# Minibinder design against a Methanococcales 4Fe-4S dicluster protein

The target is a 4Fe-4S dicluster domain-containing protein from Methanococcales, possibly just one domain of it. The site spans a helical region and cysteine-rich loops, mixing hydrophobic patches with charged side chains.

Target sequence: MPEHILSGIKAIVAMKLRREGKLQKEIAEYLNTNRTEISHYLQGRHPSKKVLRTSQEILNLPPQYAVRIINTLSDDKEITSRIIKALYRVEVEVEREKCILCGECLECPYGAVEMGDFGVPVVNPERCRVCGRCTSLCPTGALKLIFLKKKMEE

The starting binder has 87 residues and two helices: AIKERIIRKFSRQFSERHEKKLKRIERILKRFFKRIKELEGKGKKGKKKIKKLIKKIEKIIKNQIKKLKEDEILIKIILKILSRLEA

Co-folded model of the target and the binder:
Amino acid sequence: MPEHILSGIKAIVAMKLRREGKLQKEIAEYLNTNRTEISHYLQGRHPSKKVLRTSQEILNLPPQYAVRIINTLSDDKEITSRIIKALYRVEVEVEREKCILCGECLECPYGAVEMGDFGVPVVNPERCRVCGRCTSLCPTGALKLIFLKKKMEE
Amino acid sequence: AIKERIIRKFSRQFSERHEKKLKRIERILKRFFKRIKELEGKGKKGKKKIKKLIKKIEKIIKNQIKKLKEDEILIKIILKILSRLEA
């Protein structure tokens, strides 16, 4: 079932990327799958309508909850980060006044959090996998995920 | 079995993150209380610094309460999704 719901979310992302003009092979590479699976998503052959409806309901949630559910559905943070980044413009904001300089966020497993000037952390968006570890462990909430809707291509 | 897999994944994630947060909060609070003890008896300047440390403790507590409320909301959402899939 987690795999089925993840497939539903992948199908929704595939449809979104296709509407944005991406080729099926580009979508397959982005989602780390084959072109045949993308074709099935786009034709509505897989997954079922019940799974797609549930997946859409998850994606209609506020992004902070949707992202946490997506991250739970798979331990593969390469794929979950690609899904999340296809759906949202996401940034890690650092509110300097709340930072107590504890350094606990520097233990990021992807090396995305670095020591910045004066000990205030800086987050590298290219290395970030949007896993939420640093924001969850920050004692005061100085590190925070900020979600913006992606602009649709016209 | 499928419902159990989702519950097990969330339970493991909540448990692991909660334990790590508690150890982190404990270390920070010990450091703050040690610093407060060092500042006791150092007049107005010491009292002002103690007030700043207390404010930091309050921010930590407020943020932890906020995170617990967000976890409660997420758990309710997950249970609703699982209930719908069973139907």

All structures and binding outcomes here are computer predictions, not measurements. Each design is built from and compared with the reference, the best design so far. Residues belong to the binder unless marked as the target's.

## 1. K20F, I60Q, N63W and I78A

Ile60 rests on target Pro139, Asn63 hydrogen-bonds to the backbone of target Cys138 and Pro139, and Ile78 meets target Ile69. Lys20 has no steady partner. Computed binding goes down sharply. No reliable pose emerges, possibly because two replacements disturb the fit against the same target loop.

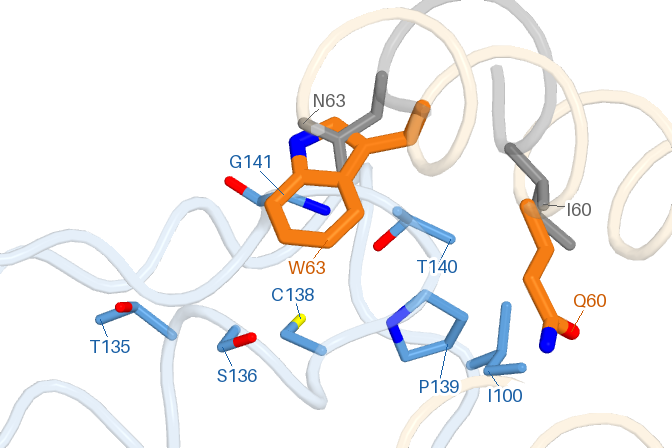
N63W and I60Q by target Cys138, Pro139 and Thr140, with old side chains gray, new ones orange and target residues blue. These views use one predicted model apiece and draw its polar contacts as dashes; a bond that most other predictions lack is treated as absent in the text.

## 2. I2E and L85Y

Ile2 and Leu85 both touch target Met1, and Leu85 also meets target Lys50 and Thr54. Predicted affinity is higher, and this becomes the reference. Glu2 lies against target His4 and hydrogen-bonds to the backbone of target Ile5. Tyr85 covers target Ile5, Lys50, Val51 and Thr54. The added bond, the broader ring or both may help.

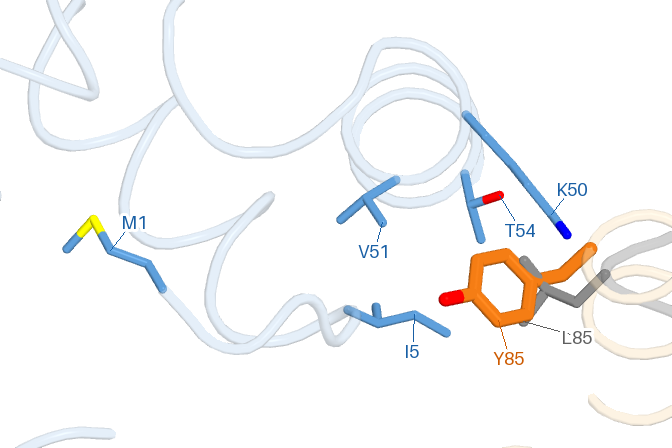
L85Y among target Met1, Ile5, Lys50, Val51 and Thr54.

## 3. F10Q and N63L

Phe10 sits on target Thr72, while Asn63 bonds to the target's loop backbone. The design underperforms badly in silico. Gln10 hydrogen-bonds to target Thr72, and Leu63 retains only the contact with target Thr140. Leucine cannot supply the amide's hydrogen bonds, a likely cost, though losing the aromatic ring may also matter.

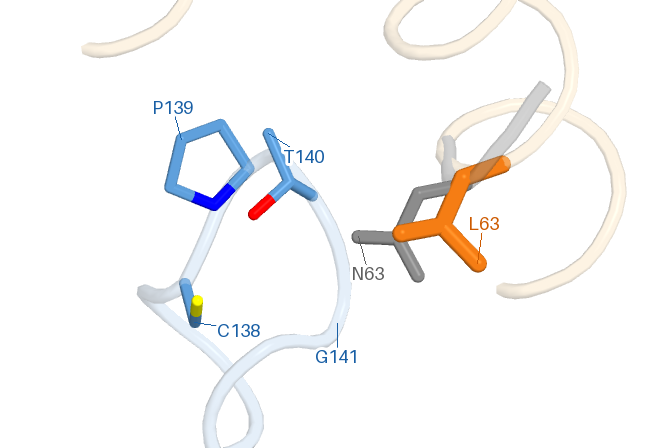
N63L beside target Cys138, Pro139 and Thr140.

## 4. K59L and L82A

Lys59 bonds to the backbone of target Glu97 and touches target Thr140; Leu82 grazes target Ile5. Computed binding holds steady, so the reference stays. Leu59 lies against target Lys98 and Thr140, perhaps offsetting the lost bond. Ala82 makes no lasting contact.

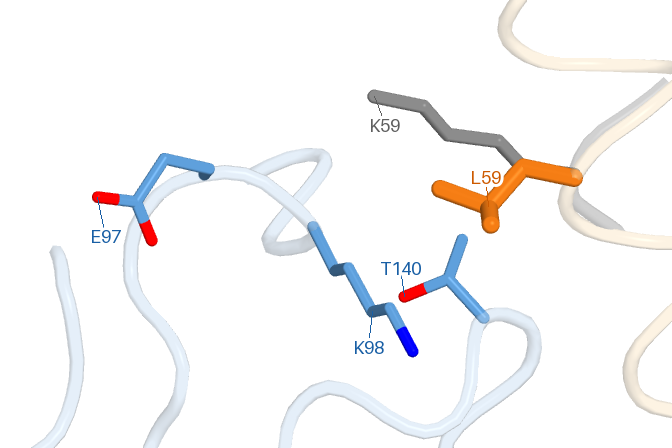
K59L near target Glu97, Lys98 and Thr140.

## 5. R24K and I73M

Arg24 forms salt bridges with target Glu104 and Glu107, and Ile73 leans on target Tyr65. Predicted affinity is essentially unchanged. Lys24 keeps the bridges and Met73 the tyrosine contact, suggesting that similar chemistry suffices.

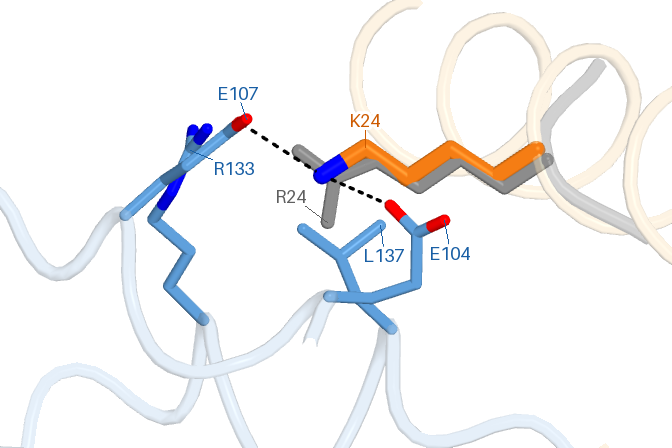
R24K near target Glu104, Glu107 and Arg133.

## 6. K59D and I60Y

Lys59 reaches target Glu97 and Thr140, next to Ile60 on target Pro139. This design is predicted to bind far more weakly. Its placement is uncertain, but aspartate could repel target Glu97, and tyrosine could crowd the proline.

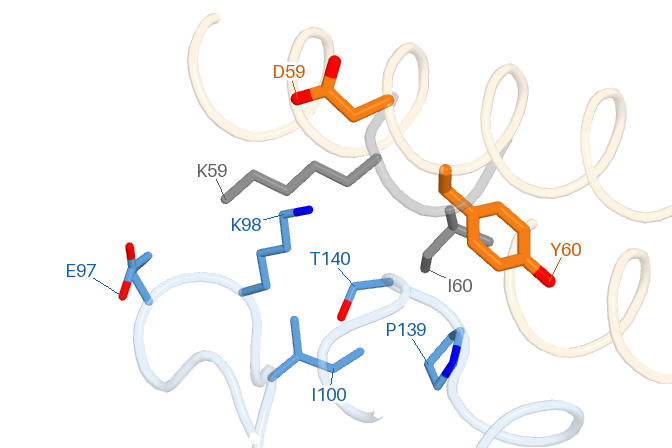
I60Y and K59D by target Glu97, Pro139 and Thr140.

## 7. E2R and E86R

Glu2 engages target His4 and Ile5, whereas Glu86 only brushes target Lys50. Predicted affinity decreases. Neither arginine finds a steady partner. Losing the hold on the target's N-terminus is a plausible cause, although the charge reversals are not tested separately.

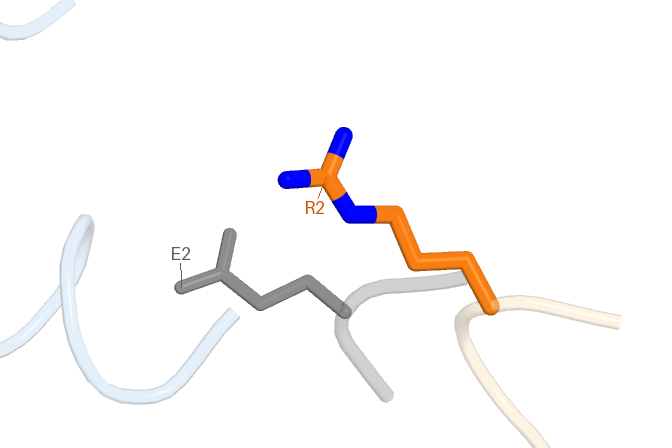
E2R, with the old binder laid onto the new pose and no target residues drawn.

## 8. I6L, R24K, I60F and Y85L

Ile6 touches target Leu73, Arg24 pairs with target glutamates, Ile60 meets target Pro139, and Tyr85 covers the patch around target Val51. Computed binding goes down steeply, leaving no dependable pose. R24K is tolerated in design 5, so suspicion falls on the others, especially at position 60.

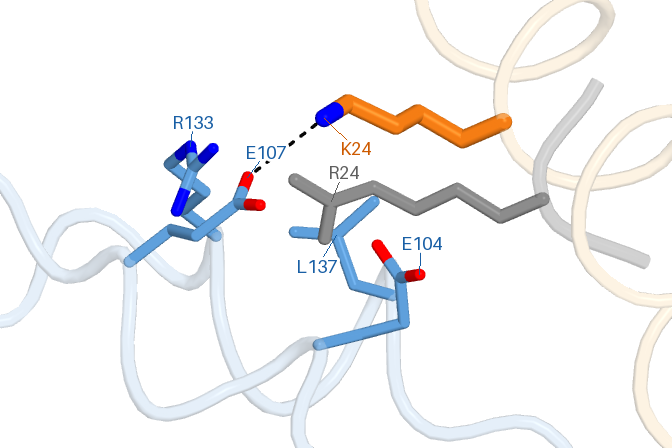
R24K with target Glu104, Glu107, Arg133 and Leu137.

## 9. R17A, K21R, K67W and L74A

Arg17 contacts target Cys131 and Arg133, and Lys21 skims target Ser136 and Leu137. Lys67 bonds to the backbone of target Thr135, Ser136 and Cys138; Leu74 nestles among target Tyr65, Arg68 and Ile69. The design matches the reference in silico. Both alanines lose contacts, but Arg21 bonds to the backbone of target Ser136, and Trp67 lies against target Arg68 and Ser136. Gains and losses may cancel.

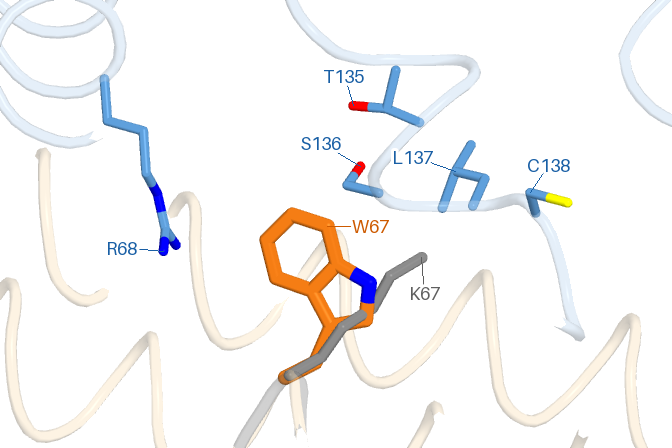
K67W beside target Arg68, Thr135, Ser136 and Cys138.

## 10. I28F, F32W, I60E and I73T

Ile28, Phe32 and Ile60 together cover target Ile100, Cys102 and Pro139, while Ile73 meets target Tyr65. Predicted affinity is much lower. Phe28 keeps only target Ile100, which Trp32 scarcely reaches, and Arg24 loses its bridge to target Glu104. Thr73 and Glu60 keep their partners, but a charge against nonpolar proline is probably costly.

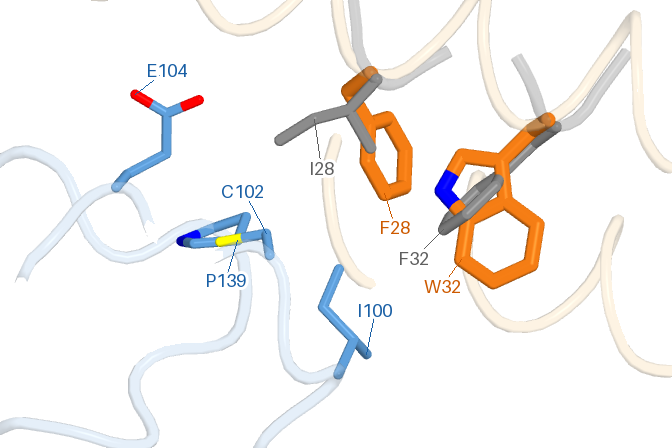
I28F and F32W near target Ile100, Cys102 and Pro139.

## 11. F10Y and I73N

Phe10 contacts target Thr72, and Ile73 target Tyr65. Computed binding hardly moves. Tyr10 adds hydrogen bonds to target Met1 and Thr72, and Asn73 to target Tyr65. Glu2 and Arg17 lose bonds to the target backbone, which may offset these gains.

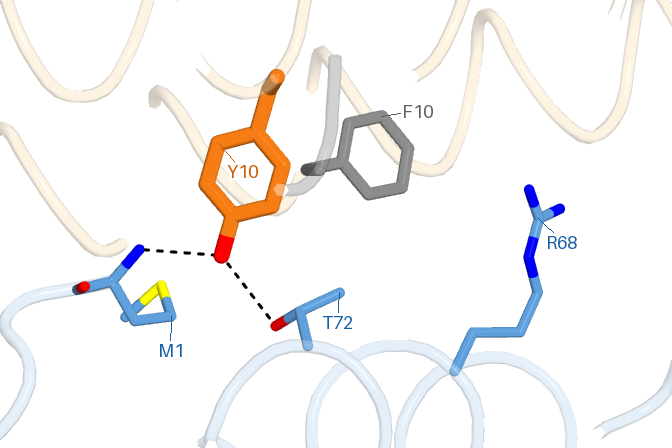
F10Y by target Met1, Arg68 and Thr72.

## 12. I60R and L82N

Ile60 sits against target Pro139, and Leu82 just reaches target Ile5. Predicted affinity decreases greatly, and no credible pose results. Since position 82 accepts alanine in design 4, the long, charged Arg60 is the likelier cause.

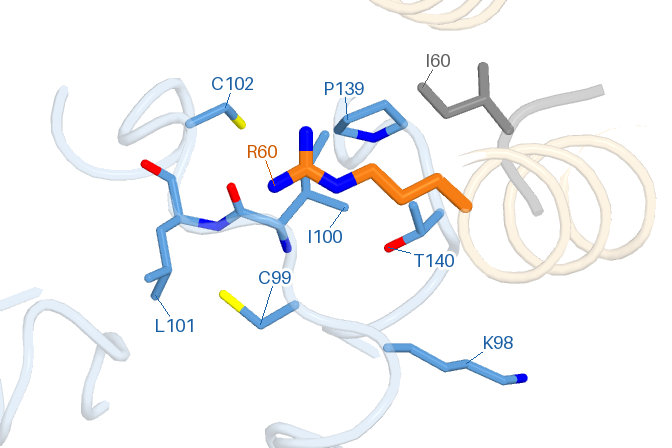
I60R laid onto the earlier design's pose, near target Ile100, Cys102 and Pro139.

## 13. I60F and R84A

Ile60 touches target Pro139, and Arg84 forms a salt bridge with target Glu57. In silico, the design underperforms by a wide margin. It cannot be placed reliably. Phenylalanine is hydrophobic, so shape may also matter at position 60, though the missing bridge could contribute.

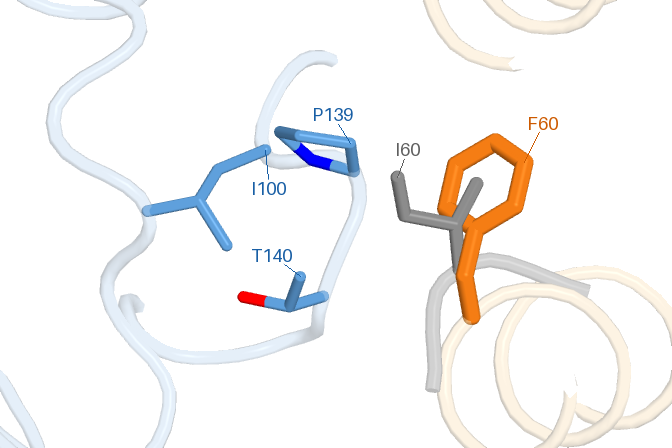
I60F beside target Ile100, Pro139 and Thr140.

## 14. K9R and I28H

Lys9 pairs with target Asp75, and Ile28 contacts target Ile100, Cys102 and Pro139. The design is predicted to bind more tightly and succeeds design 2 as the reference. Arg9 keeps the bridge, lies along target Thr72 and Ser74, and bonds to the threonine's backbone. Arg12 and Gln13 also engage target Asp75, while His28 hydrogen-bonds to target Glu104. Either set of polar contacts could explain the gain.

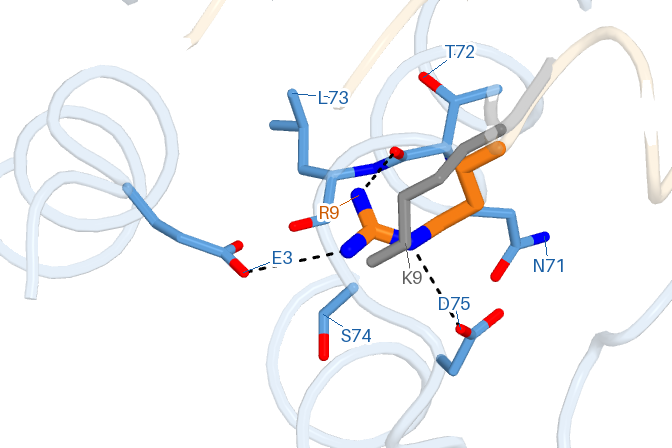
K9R near target Thr72, Ser74 and Asp75.

## 15. I6L and L74Y

Ile6 meets target Leu73, and Leu74 target Tyr65, Arg68 and Ile69. Predicted affinity stays level. Leu6 makes only glancing contact, while Tyr74 keeps its neighbors and hydrogen-bonds to target Thr72. There appears to be room for a ring here.

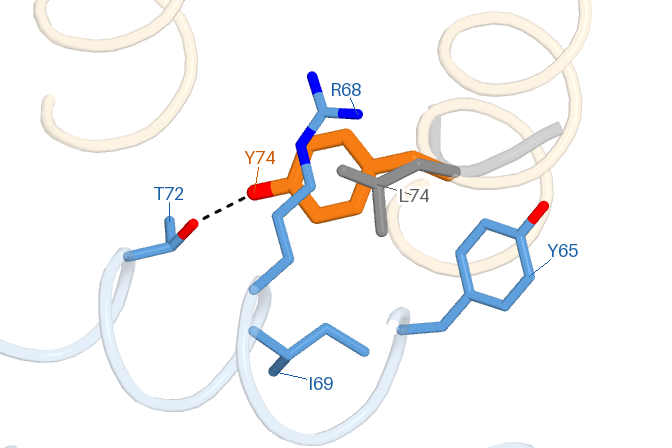
L74Y among target Tyr65, Arg68, Ile69 and Thr72.

## 16. R9L and R84N

Arg9 engages target Thr72, Ser74 and Asp75, and Arg84 bridges to target Glu57. Computed binding is about the same. Leu9 and Asn84 merely graze those partners, so the contacts do not explain the result. Neither arginine seems essential, which cautions against crediting K9R for design 14 and points toward I60F in design 13.

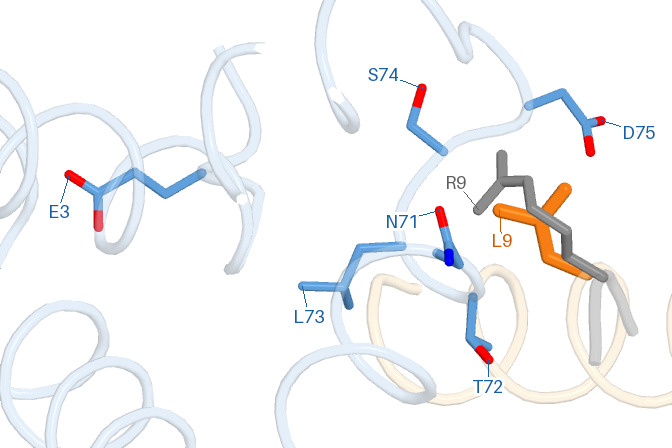
R9L by target Thr72, Leu73, Ser74 and Asp75.

## 17. K20E, K59L, I78L and A87Q

Lys20 sits near the like charge of target Arg133. Lys59 contacts target Glu97 and Thr140, Ile78 touches target Ile69, and Ala87 has no steady partner. This design outperforms the reference in silico and takes its place. Glu20 forms a salt bridge with target Arg133 and touches target Leu137. Leu59 behaves as in design 4, Leu78 keeps its partner, and Gln87 brushes target Lys50. Turning repulsion into attraction is a plausible explanation, but no design isolates K20E.

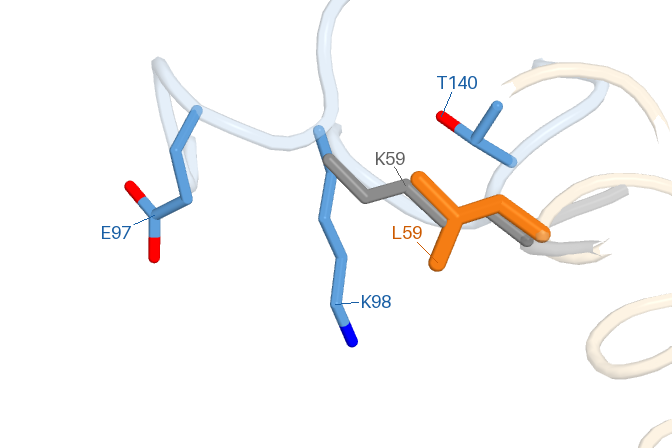
K59L beside target Glu97, Lys98 and Thr140.

## 18. E2V, R12A, R24S and E86D

Glu2 bonds to target His4 and Ile5, Arg12 pairs with target Asp75, Arg24 bridges target Glu104 and Glu107, and Glu86 skims target Lys50. Predicted affinity is lower. Val2 shifts to target Met1, Ala12 loses contact, Ser24 only hydrogen-bonds to target Glu104, and Asp86 changes little. The lost bridges and backbone bonds probably add up.

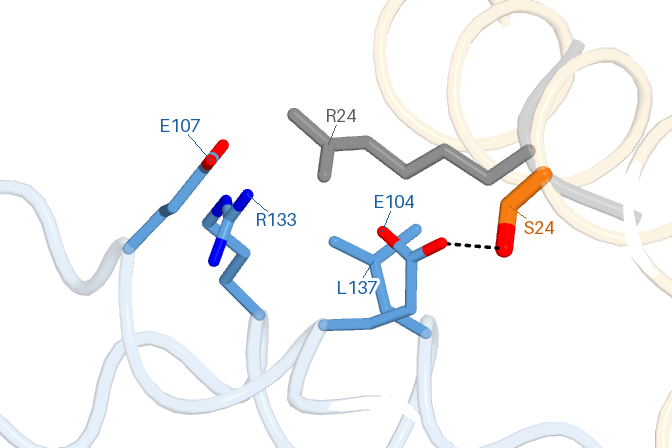
R24S near target Glu104, Glu107 and Arg133.

## The best design and what the target favors

Design 17 is best overall, with far higher predicted affinity than the start. It carries I2E and L85Y from design 2, K9R and I28H from design 14, and its own K20E, K59L, I78L and A87Q.

Final sequence: AEKERIIRRFSRQFSERHEEKLKRIERHLKRFFKRIKELEGKGKKGKKKIKKLIKKIELIIKNQIKKLKEDEILIKILLKILSRYEQ

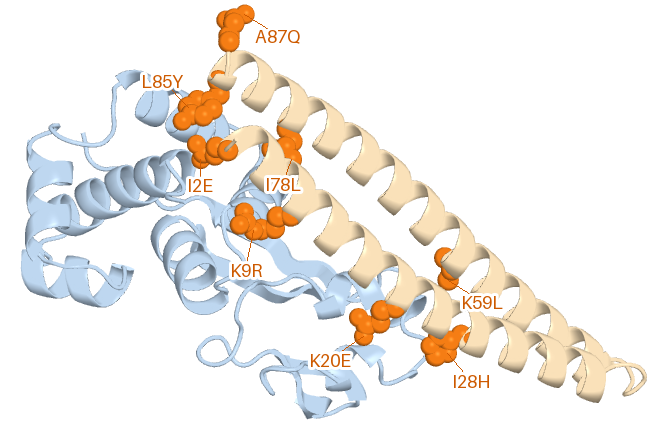
The final complex, with the target pale blue, the binder pale orange and side chains that differ from the start as orange spheres.

The predictions most consistently favor the branched, nonpolar Ile60 against target Pro139. Every design with an aromatic, polar or charged residue there fares far worse, although each carries other replacements too. Beside it, they favor an amide at position 63 to bond to the loop backbone.

On the first helix, the favored pattern complements the target's charges: Glu20 opposite target Arg133, arginine or lysine at 24 facing target Glu104 and Glu107, and Arg12 by target Asp75. His28 adds a hydrogen bond to target Glu104. Near the binder's ends, the best design uses Glu2 against the target's N-terminal backbone and aromatic Tyr85 around target Val51.

Positions 9, 73, 74 and 84 appear more forgiving. The predictions argue against disturbing Ile60, removing the amide at 63, or stripping away the polar contacts at 2, 12 and 24 together.